# Mutational analysis of a nanobody designed against YtxJ

The target is the bacillithiol system redox-active protein YtxJ from Bacillota: MVHRIRTPDELEAFFAASATQPALLLKHSTRCPISAAAYDAFQAVARSLPDRARYAVVYVVEDRPLSNAVAERTQVKHESPQVLLVKDGVVRWHASHWDITVDALERALTRF

The starting binder is a nanobody (VHH): EVQLVESGGGLVQAGGSLRLSCVASGITIEDEMMAWYRQPPGNERDWVATISYRGTASADSVKGRFTVSRDNAKNTLYLQMNSLEPEDTATYYCWDENDDIWGQGTLVTVSS

This is the structural model for those sequences.
Amino acid sequence: MVHRIRTPDELEAFFAASATQPALLLKHSTRCPISAAAYDAFQAVARSLPDRARYAVVYVVEDRPLSNAVAERTQVKHESPQVLLVKDGVVRWHASHWDITVDALERALTRF
Amino acid sequence: EVQLVESGGGLVQAGGSLRLSCVASGITIEDEMMAWYRQPPGNERDWVATISYRGTASADSVKGRFTVSRDNAKNTLYLQMNSLEPEDTATYYCWDENDDIWGQGTLVTVSS
């Protein structure tokens, strides 16, 4: 199940949870068709591999301060769509735009 | 004060080319996520192309014909439009994703 993060406390809890299993965070833009396709791929992986990671989404237009906080905390420059794989509070892998596919997400989860 | 000012629109025959400019002030656009959108007459605003620190992305309808770029020294975003078609007729807007700021638009009319 993909959880929409809406508050700084939820974002903090998500990073903390990455200590026990990989955490995948999607930065999603409601204004961009590429992000809609990325979101579909992200949801498909979350449904097919629900126990391999914690899955969350941040809406970058609607929740700009949270989107900015992700970039600041992770030191990964903002893009949308962008997916970050977090383990032990550190980004291990990220992808953006058309690189966000079911295959790429599954491969990333195998490695980390 | 953050402002984006588009220019370069006009009347052009099908098959022709135009280069749109978007001059930014009050922000530095280097490494910003910037985009072009267009609003055809009587329709909603549609995404055209995005540029970020990692590269560019564009809508399928304009791929191979439109190129987004920027000149950091001039703090200016460009859209090179080639092989123009009547369906490209629209008001074109530049958008700064990080600040959620729009320009006022420049009209492109493509005649057959």

Residues are numbered sequentially along each chain, not by an antibody scheme. All structures and effects described here are computational predictions, and none has been confirmed by experiment.

The site on the target comprises loop residues S29, R31, C32, V60, V61, K77 to S80, H97 and W98, helical residues P33, I34, R64 and N68, and strand residue S96. In the starting complex, the binder's CDR1 and CDR2 meet the target's K77 to E79 and W98, CDR3 reaches its R31, V61, R64 and H78, and the framework lies against its R31 to I34. Each variant is compared with the parent sequence, the best design up to that point.

## 1. A57F

If the binder undergoes A57F, its complex with the target is predicted to form less readily. This CDR2 alanine rests against the target's W98, whereas the larger phenylalanine lies against its H97. New contacts also appear elsewhere, including a salt bridge from binder D31 to target K77, so the contacts do not explain the decline. Alanine stays.

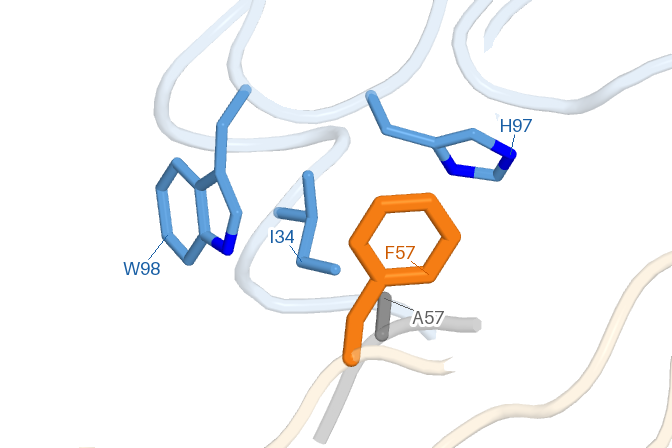
A57F beside target I34, H97 and W98, with the old side chain gray, the new one orange and target residues blue. Only one of the repeated predictions is pictured each time, with dashes for its possible hydrogen bonds; the description keeps to bonds found in a majority of the models.

## 2. M33L, E97L, N98R, D100S

Upon M33L, E97L, N98R and D100S, the modelled complex forms far less readily, and no reliable pose emerges. In the parent's CDR3, E97 and D100 form salt bridges with target R64 and R31. Leucine and serine cannot pair with arginine in this way, a plausible cause, although no mutation is isolated.

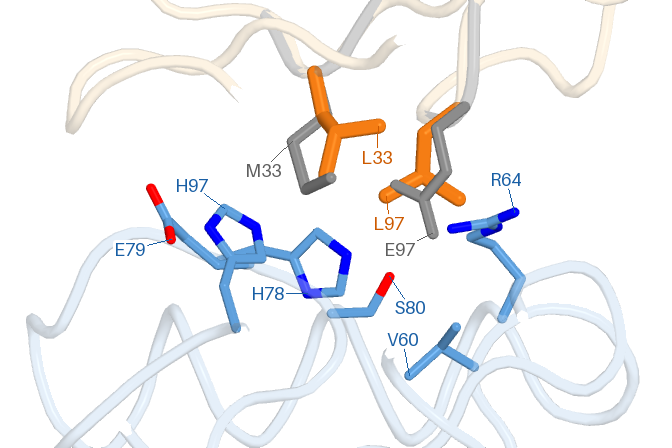
E97L and M33L, overlaid on the parent's pose, near target R64, H78 and E79.

## 3. D31T, S52H, S58I, E97D

In the model, D31T, S52H, S58I and E97D render the binder far less sticky toward the target, with its placement uncertain. Aspartate keeps the charge of binder E97 but may be too short to reach target R64 and H78. Histidine also replaces the CDR2 serine that hydrogen-bonds to target E79.

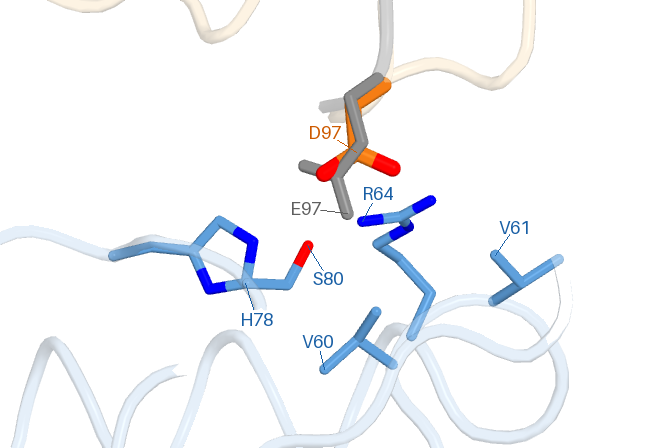
E97D, overlaid on the parent's pose, near target R64, H78 and S80.

## 4. Y53K, R54G, A57G, W95F

The predicted affinity of the Y53K, R54G, A57G, W95F variant probably sinks far below the parent's. No dependable pose results, but the mutations strip away the CDR2 arginine that lies along target E79 and shrink the CDR3 tryptophan covering target R31 and V61. Two new glycines may also loosen CDR2.

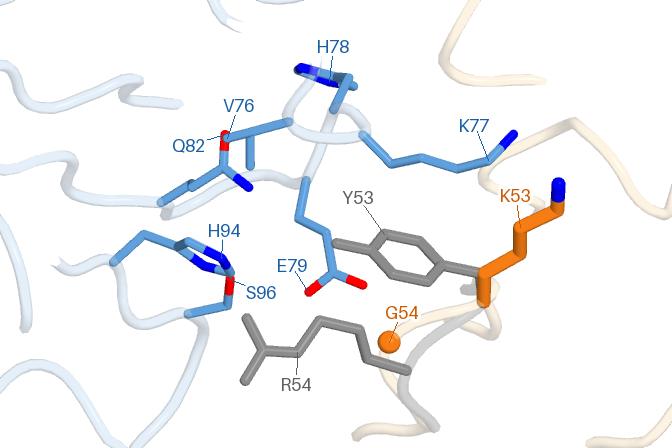
R54G and Y53K, overlaid on the parent's pose, near target K77, E79 and H94.

## 5. N98H

After N98H, the binder is expected to hold the target more loosely than the parent does. This CDR3 asparagine only grazes target R64 and H78, and the variant cannot be placed reliably, so the contacts offer no explanation. Even a marginal position can evidently matter.

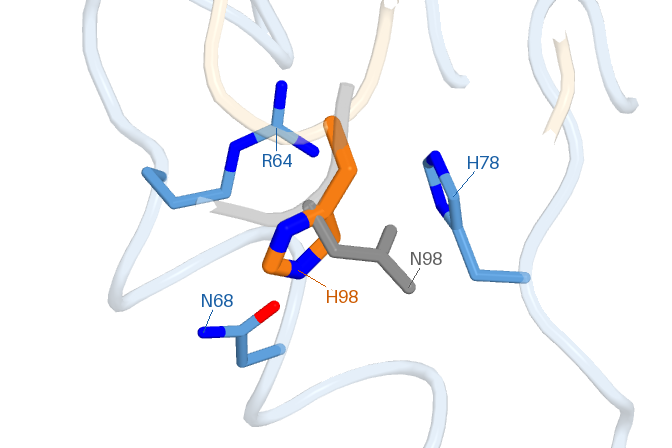
N98H near target R64, N68 and H78.

## 6. D31E, M33K, S52G, Y53M

If the binder undergoes D31E, M33K, S52G and Y53M, the complex is predicted to form far less readily. The parent's M33, S52 and Y53 all touch target E79. Lysine at binder position 33 might seem a natural partner for that acid, yet this combination yields no settled pose.

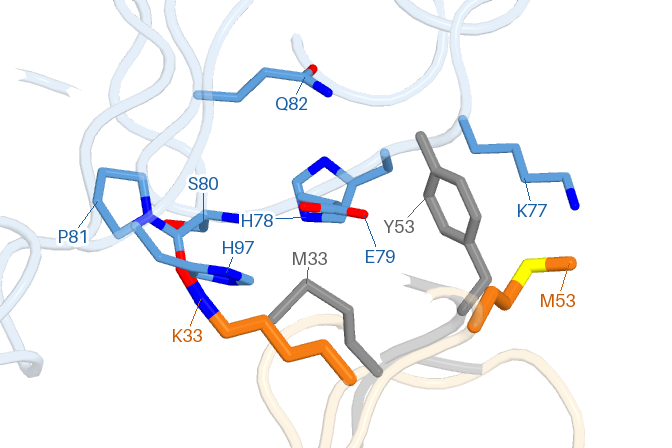
M33K and Y53M near target K77, H78 and E79.

## 7. D31L, S52D, Y53F, N98R

Upon D31L, S52D, Y53F and N98R, the computed complex forms far less readily, and its geometry is unresolved. Aspartate replaces a hydrogen-bond partner of target E79 with a like charge, while arginine sits where it could repel target R64. Either may contribute.

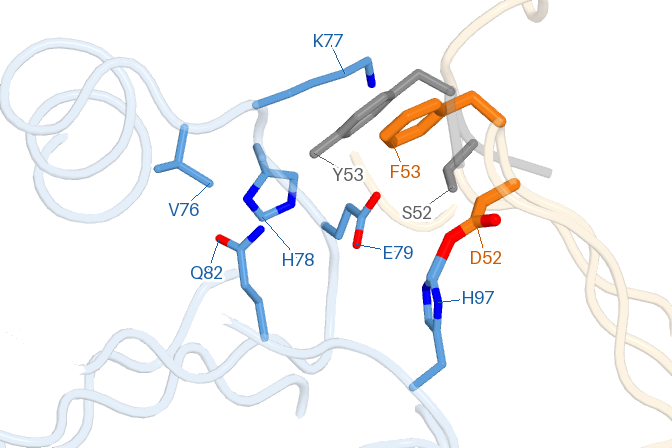
Y53F and S52D near target K77, H78 and E79.

## 8. M33N, Y53E, S58G, N98Y

M33N, Y53E, S58G and N98Y render the modelled binder far less sticky, leaving it without a credible pose. The methionine and tyrosine that cover target K77 to E79 give way to smaller, more polar residues, which may forfeit their packing.

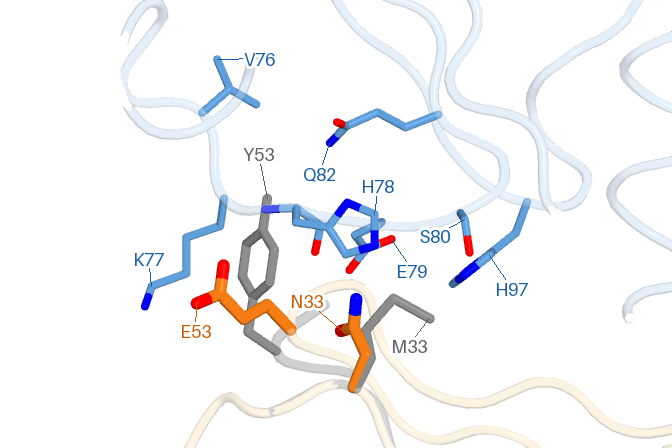
M33N and Y53E, overlaid on the parent's pose, near target K77, H78 and E79.

## 9. M33I, S52D, Y53S, D100N

The computed affinity of the M33I, S52D, Y53S, D100N variant probably falls far below the parent's. Asparagine preserves the shape of binder D100 but not the charge that pairs with target R31. With three mutations beside target E79 as well, and no trustworthy pose, the cause remains open.

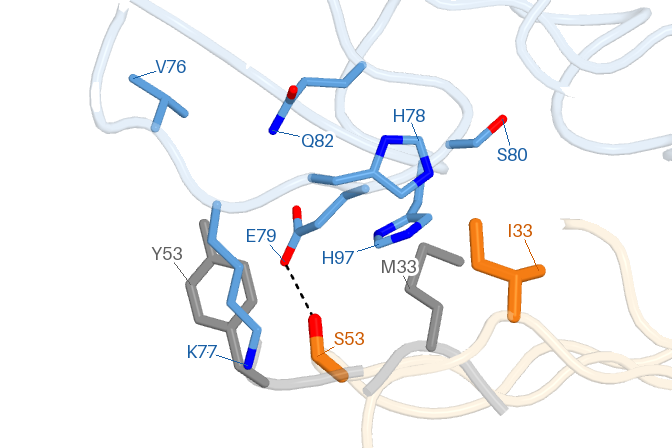
M33I and Y53S near target K77, H78 and E79.

## 10. S52K, Y53I, A57R, N98L

After S52K, Y53I, A57R and N98L, the predicted grip is far looser than the parent's, and the binder has no well-defined position. Long cationic side chains replace the small CDR2 residues facing target E79 and W98, and may fit poorly there.

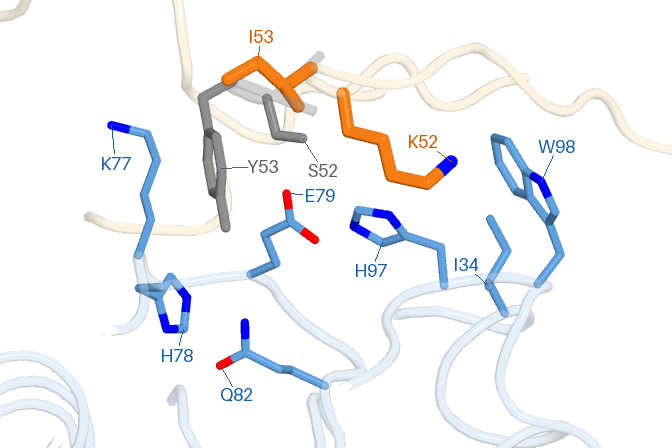
Y53I and S52K near target K77, E79 and H97.

## 11. S52G, Y53D, A57V, D100N

If the binder undergoes S52G, Y53D, A57V and D100N, the complex is expected to form far less readily. No firm pose is found. The variant lacks the hydroxyl that bonds to target E79, the ring that lies on target K77 and the charge that pairs with target R31, and these losses cannot be separated.

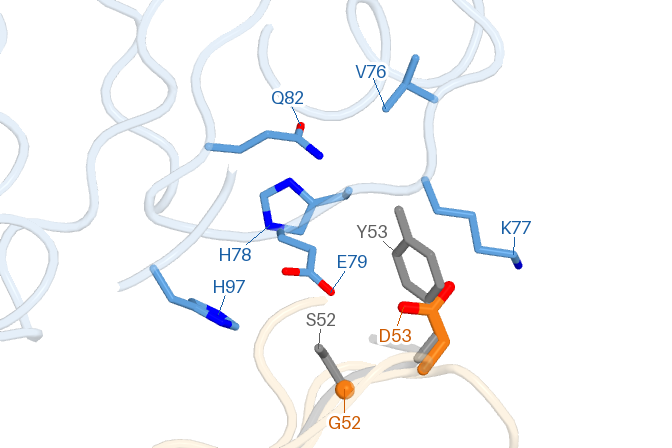
Y53D and S52G, overlaid on the parent's pose, near target K77, H78 and E79.

## 12. S52N, Y53F, S58I, N98Y

Upon S52N, Y53F, S58I and N98Y, the modelled complex forms far less readily and has no convincing arrangement. The first two mutations, beside target E79, are chemically mild, and the others affect residues that only brush the target. The parent's contacts suggest no clear reason.

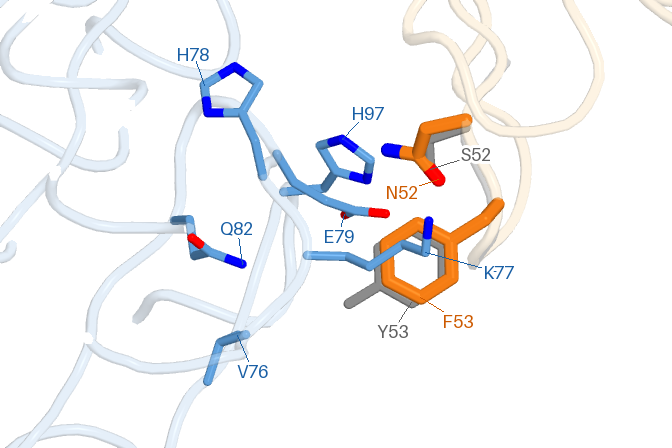
Y53F and S52N, overlaid on the parent's pose, near target K77, H78 and E79.

## 13. M33E, S52G, A57F, S58P

In the model, M33E, S52G, A57F and S58P render the binder far stickier toward the target, and this variant becomes the parent sequence. Where methionine only packed, binder E33 in CDR1 hydrogen-bonds to target H97 and the backbone of target S80, despite lying near the like-charged E79. Binder F57 spreads across target I34, H97 and W98, a surface suited to an aromatic ring. Binder G52 gives up the hydrogen bond to target E79, and P58 makes no lasting contact.

Elsewhere, binder D31 pairs with target K77, and binder E97 gains contacts with target V60 and S80 while no longer packing against H78. Because A57F alone ranks lower, any benefit from it seems to depend on its companions. Glycine may make room and proline may shape the loop, but no single mutation can be credited.

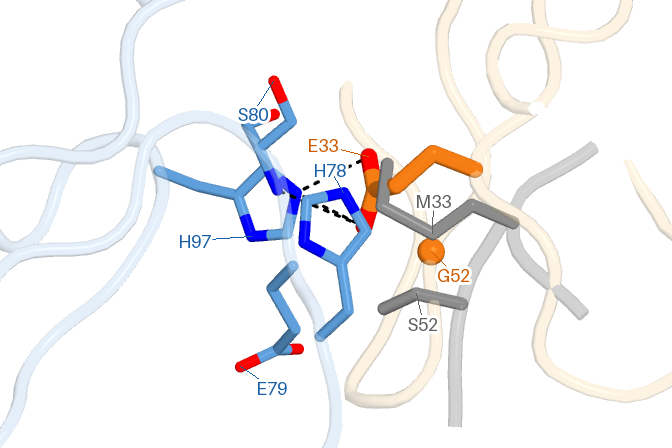
M33E and S52G near target E79, S80 and H97.

## 14. E33Y, G52L, F57L, N98F

The predicted affinity of the E33Y, G52L, F57L, N98F variant probably drops far below the new parent's, with no reliable pose. It removes the carboxylate that bonds to target S80 and H97 and the ring that covers target I34 and W98. Leucine may also crowd the space left by glycine.

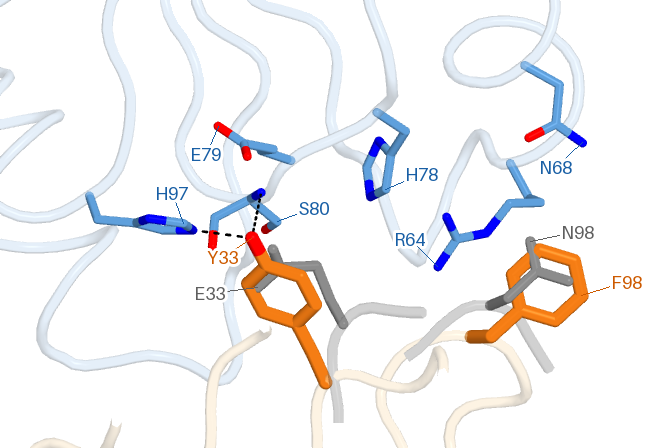
E33Y and N98F near target R64, E79, S80 and H97.

## 15. D31E, F57V, N98W, D100Y

After D31E, F57V, N98W and D100Y, the binder is expected to hold on far more loosely, and its orientation is doubtful. Valine offers less surface to target I34, H97 and W98, and tyrosine cannot form the salt bridge with target R31.

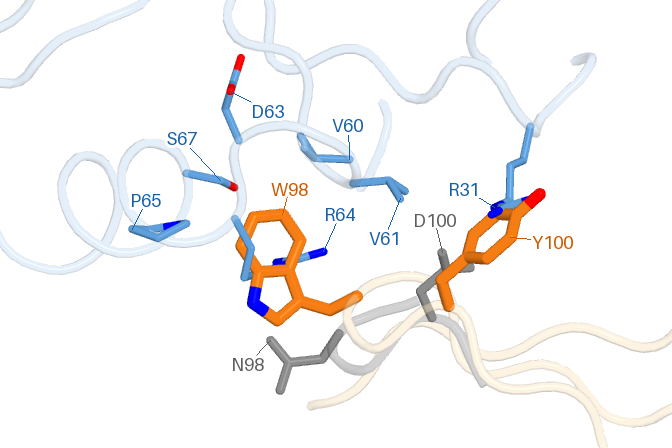
N98W and D100Y, overlaid on the parent's pose, near target R31, V61 and R64.

## 16. D100Y

If the binder undergoes D100Y alone, the complex is predicted to form far less readily, again without a dependable pose. The parent's aspartate pairs with target R31 and rests against target V61. Lost charge, added bulk or both probably account for the effect, which could suffice to explain variant 15.

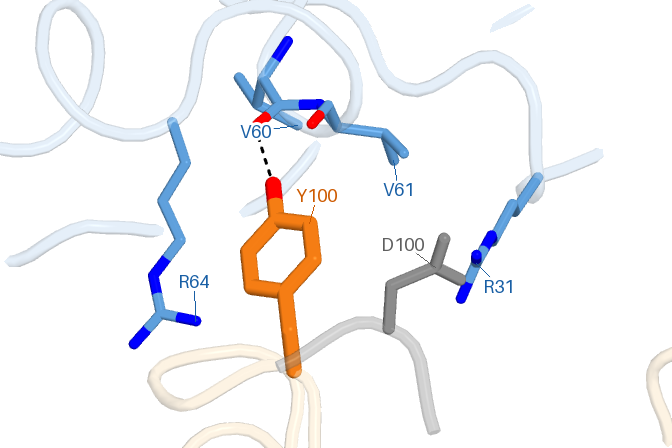
D100Y near target R31, V60, V61 and R64.

## 17. W95D

Upon W95D, the computed complex forms far less readily. The CDR3 tryptophan lies across target R31 and V61, whereas aspartate forms only a salt bridge with R31. Binder N98 and D99 gain polar contacts, but binder D31 loses target K77, and packing against target V60 and S80 disappears. Charge pairing apparently cannot replace the broad surface of the ring.

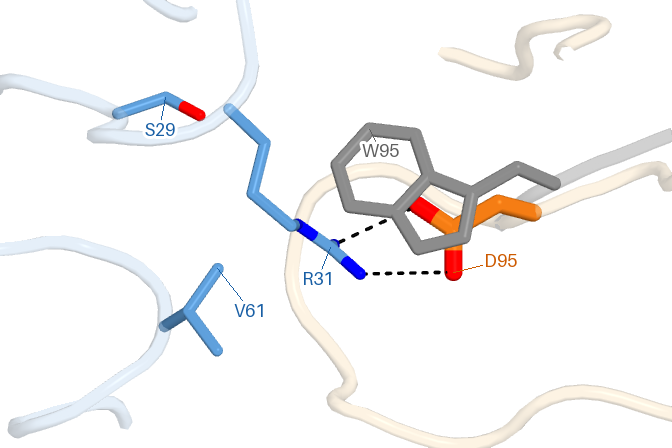
W95D near target S29, R31 and V61.

## 18. E32H, Y53D, F57Y, N98Q

E32H, Y53D, F57Y and N98Q render the modelled binder far less sticky, although several new contacts look favorable. Binder D53 forms a salt bridge with target K77, Y57 adds a hydrogen bond to target H97, and Q98 packs against target H78; position 32 makes no stable contact. However, binder position 53 leaves target E79, D31 loses target K77, and E97 loses target V60 and S80. The gains may merely displace more useful interactions.

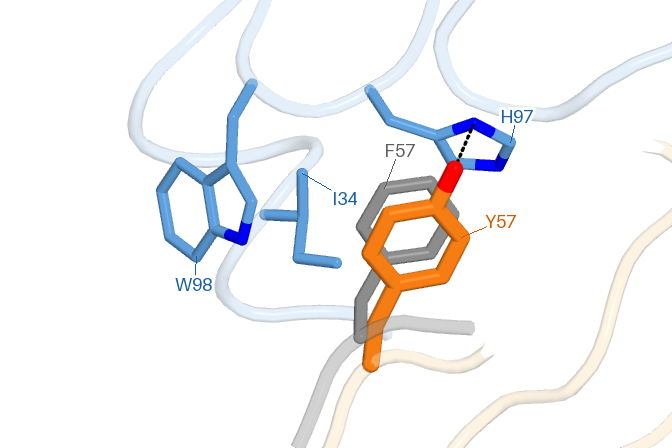
F57Y beside target I34, H97 and W98.

## 19. Y53P

The predicted affinity of the Y53P variant probably rises above the parent's, and the mutation is kept. Proline packs against target K77 and E79 just as tyrosine does, so the contacts do not explain the gain. Its rigid ring may hold CDR2 in a suitable conformation.

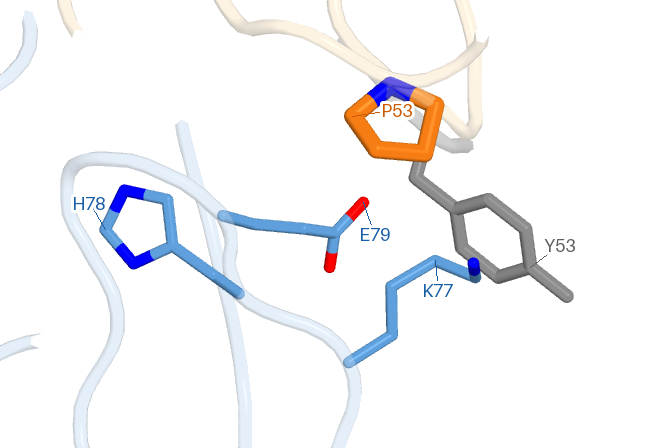
Y53P beside target K77, H78 and E79.

## The resulting design

The best design carries M33E, S52G, Y53P, A57F and S58P. It ranks far above the starting binder, and its interface is predicted with confidence.

Its sequence is: EVQLVESGGGLVQAGGSLRLSCVASGITIEDEEMAWYRQPPGNERDWVATIGPRGTFPADSVKGRFTVSRDNAKNTLYLQMNSLEPEDTATYYCWDENDDIWGQGTLVTVSS

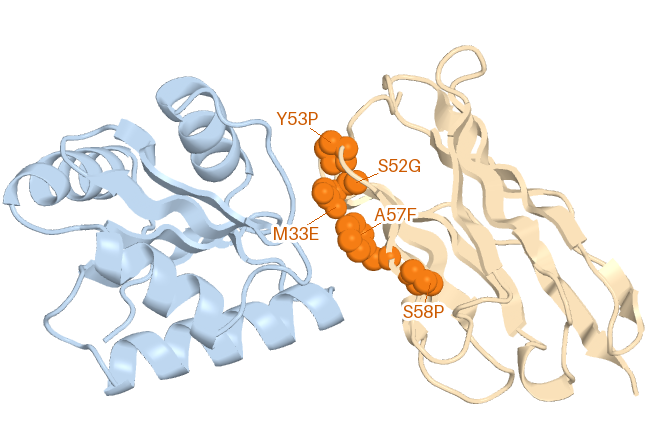
The final complex, with the target pale blue, the binder pale orange and side chains that differ from the start as orange spheres.

## What the target asks of a binder

The predictions favor acidic binder residues opposite the target's basic ones, with D100 facing R31 and D31 facing K77, while binder R54 pairs with target E79. Glutamates at binder positions 33 and 97 supply hydrogen bonds to target H97, S80 and H78. Aromatic rings provide much of the packing: binder W95 on target R31 and V61, framework W47 on target P33 and I34, and F57 on target I34, H97 and W98. Framework Y37 and the backbone of binder N98 add hydrogen bonds at target R31 and R64.

In CDR2, the models prefer proline to tyrosine at position 53, and favor F57 when it arrives with E33, G52 and P58. They disfavor A57F on its own, histidine at binder position 98 in the starting background, tyrosine in place of D100, and aspartate in place of W95. More generally, they argue against trading established packing for a new salt bridge.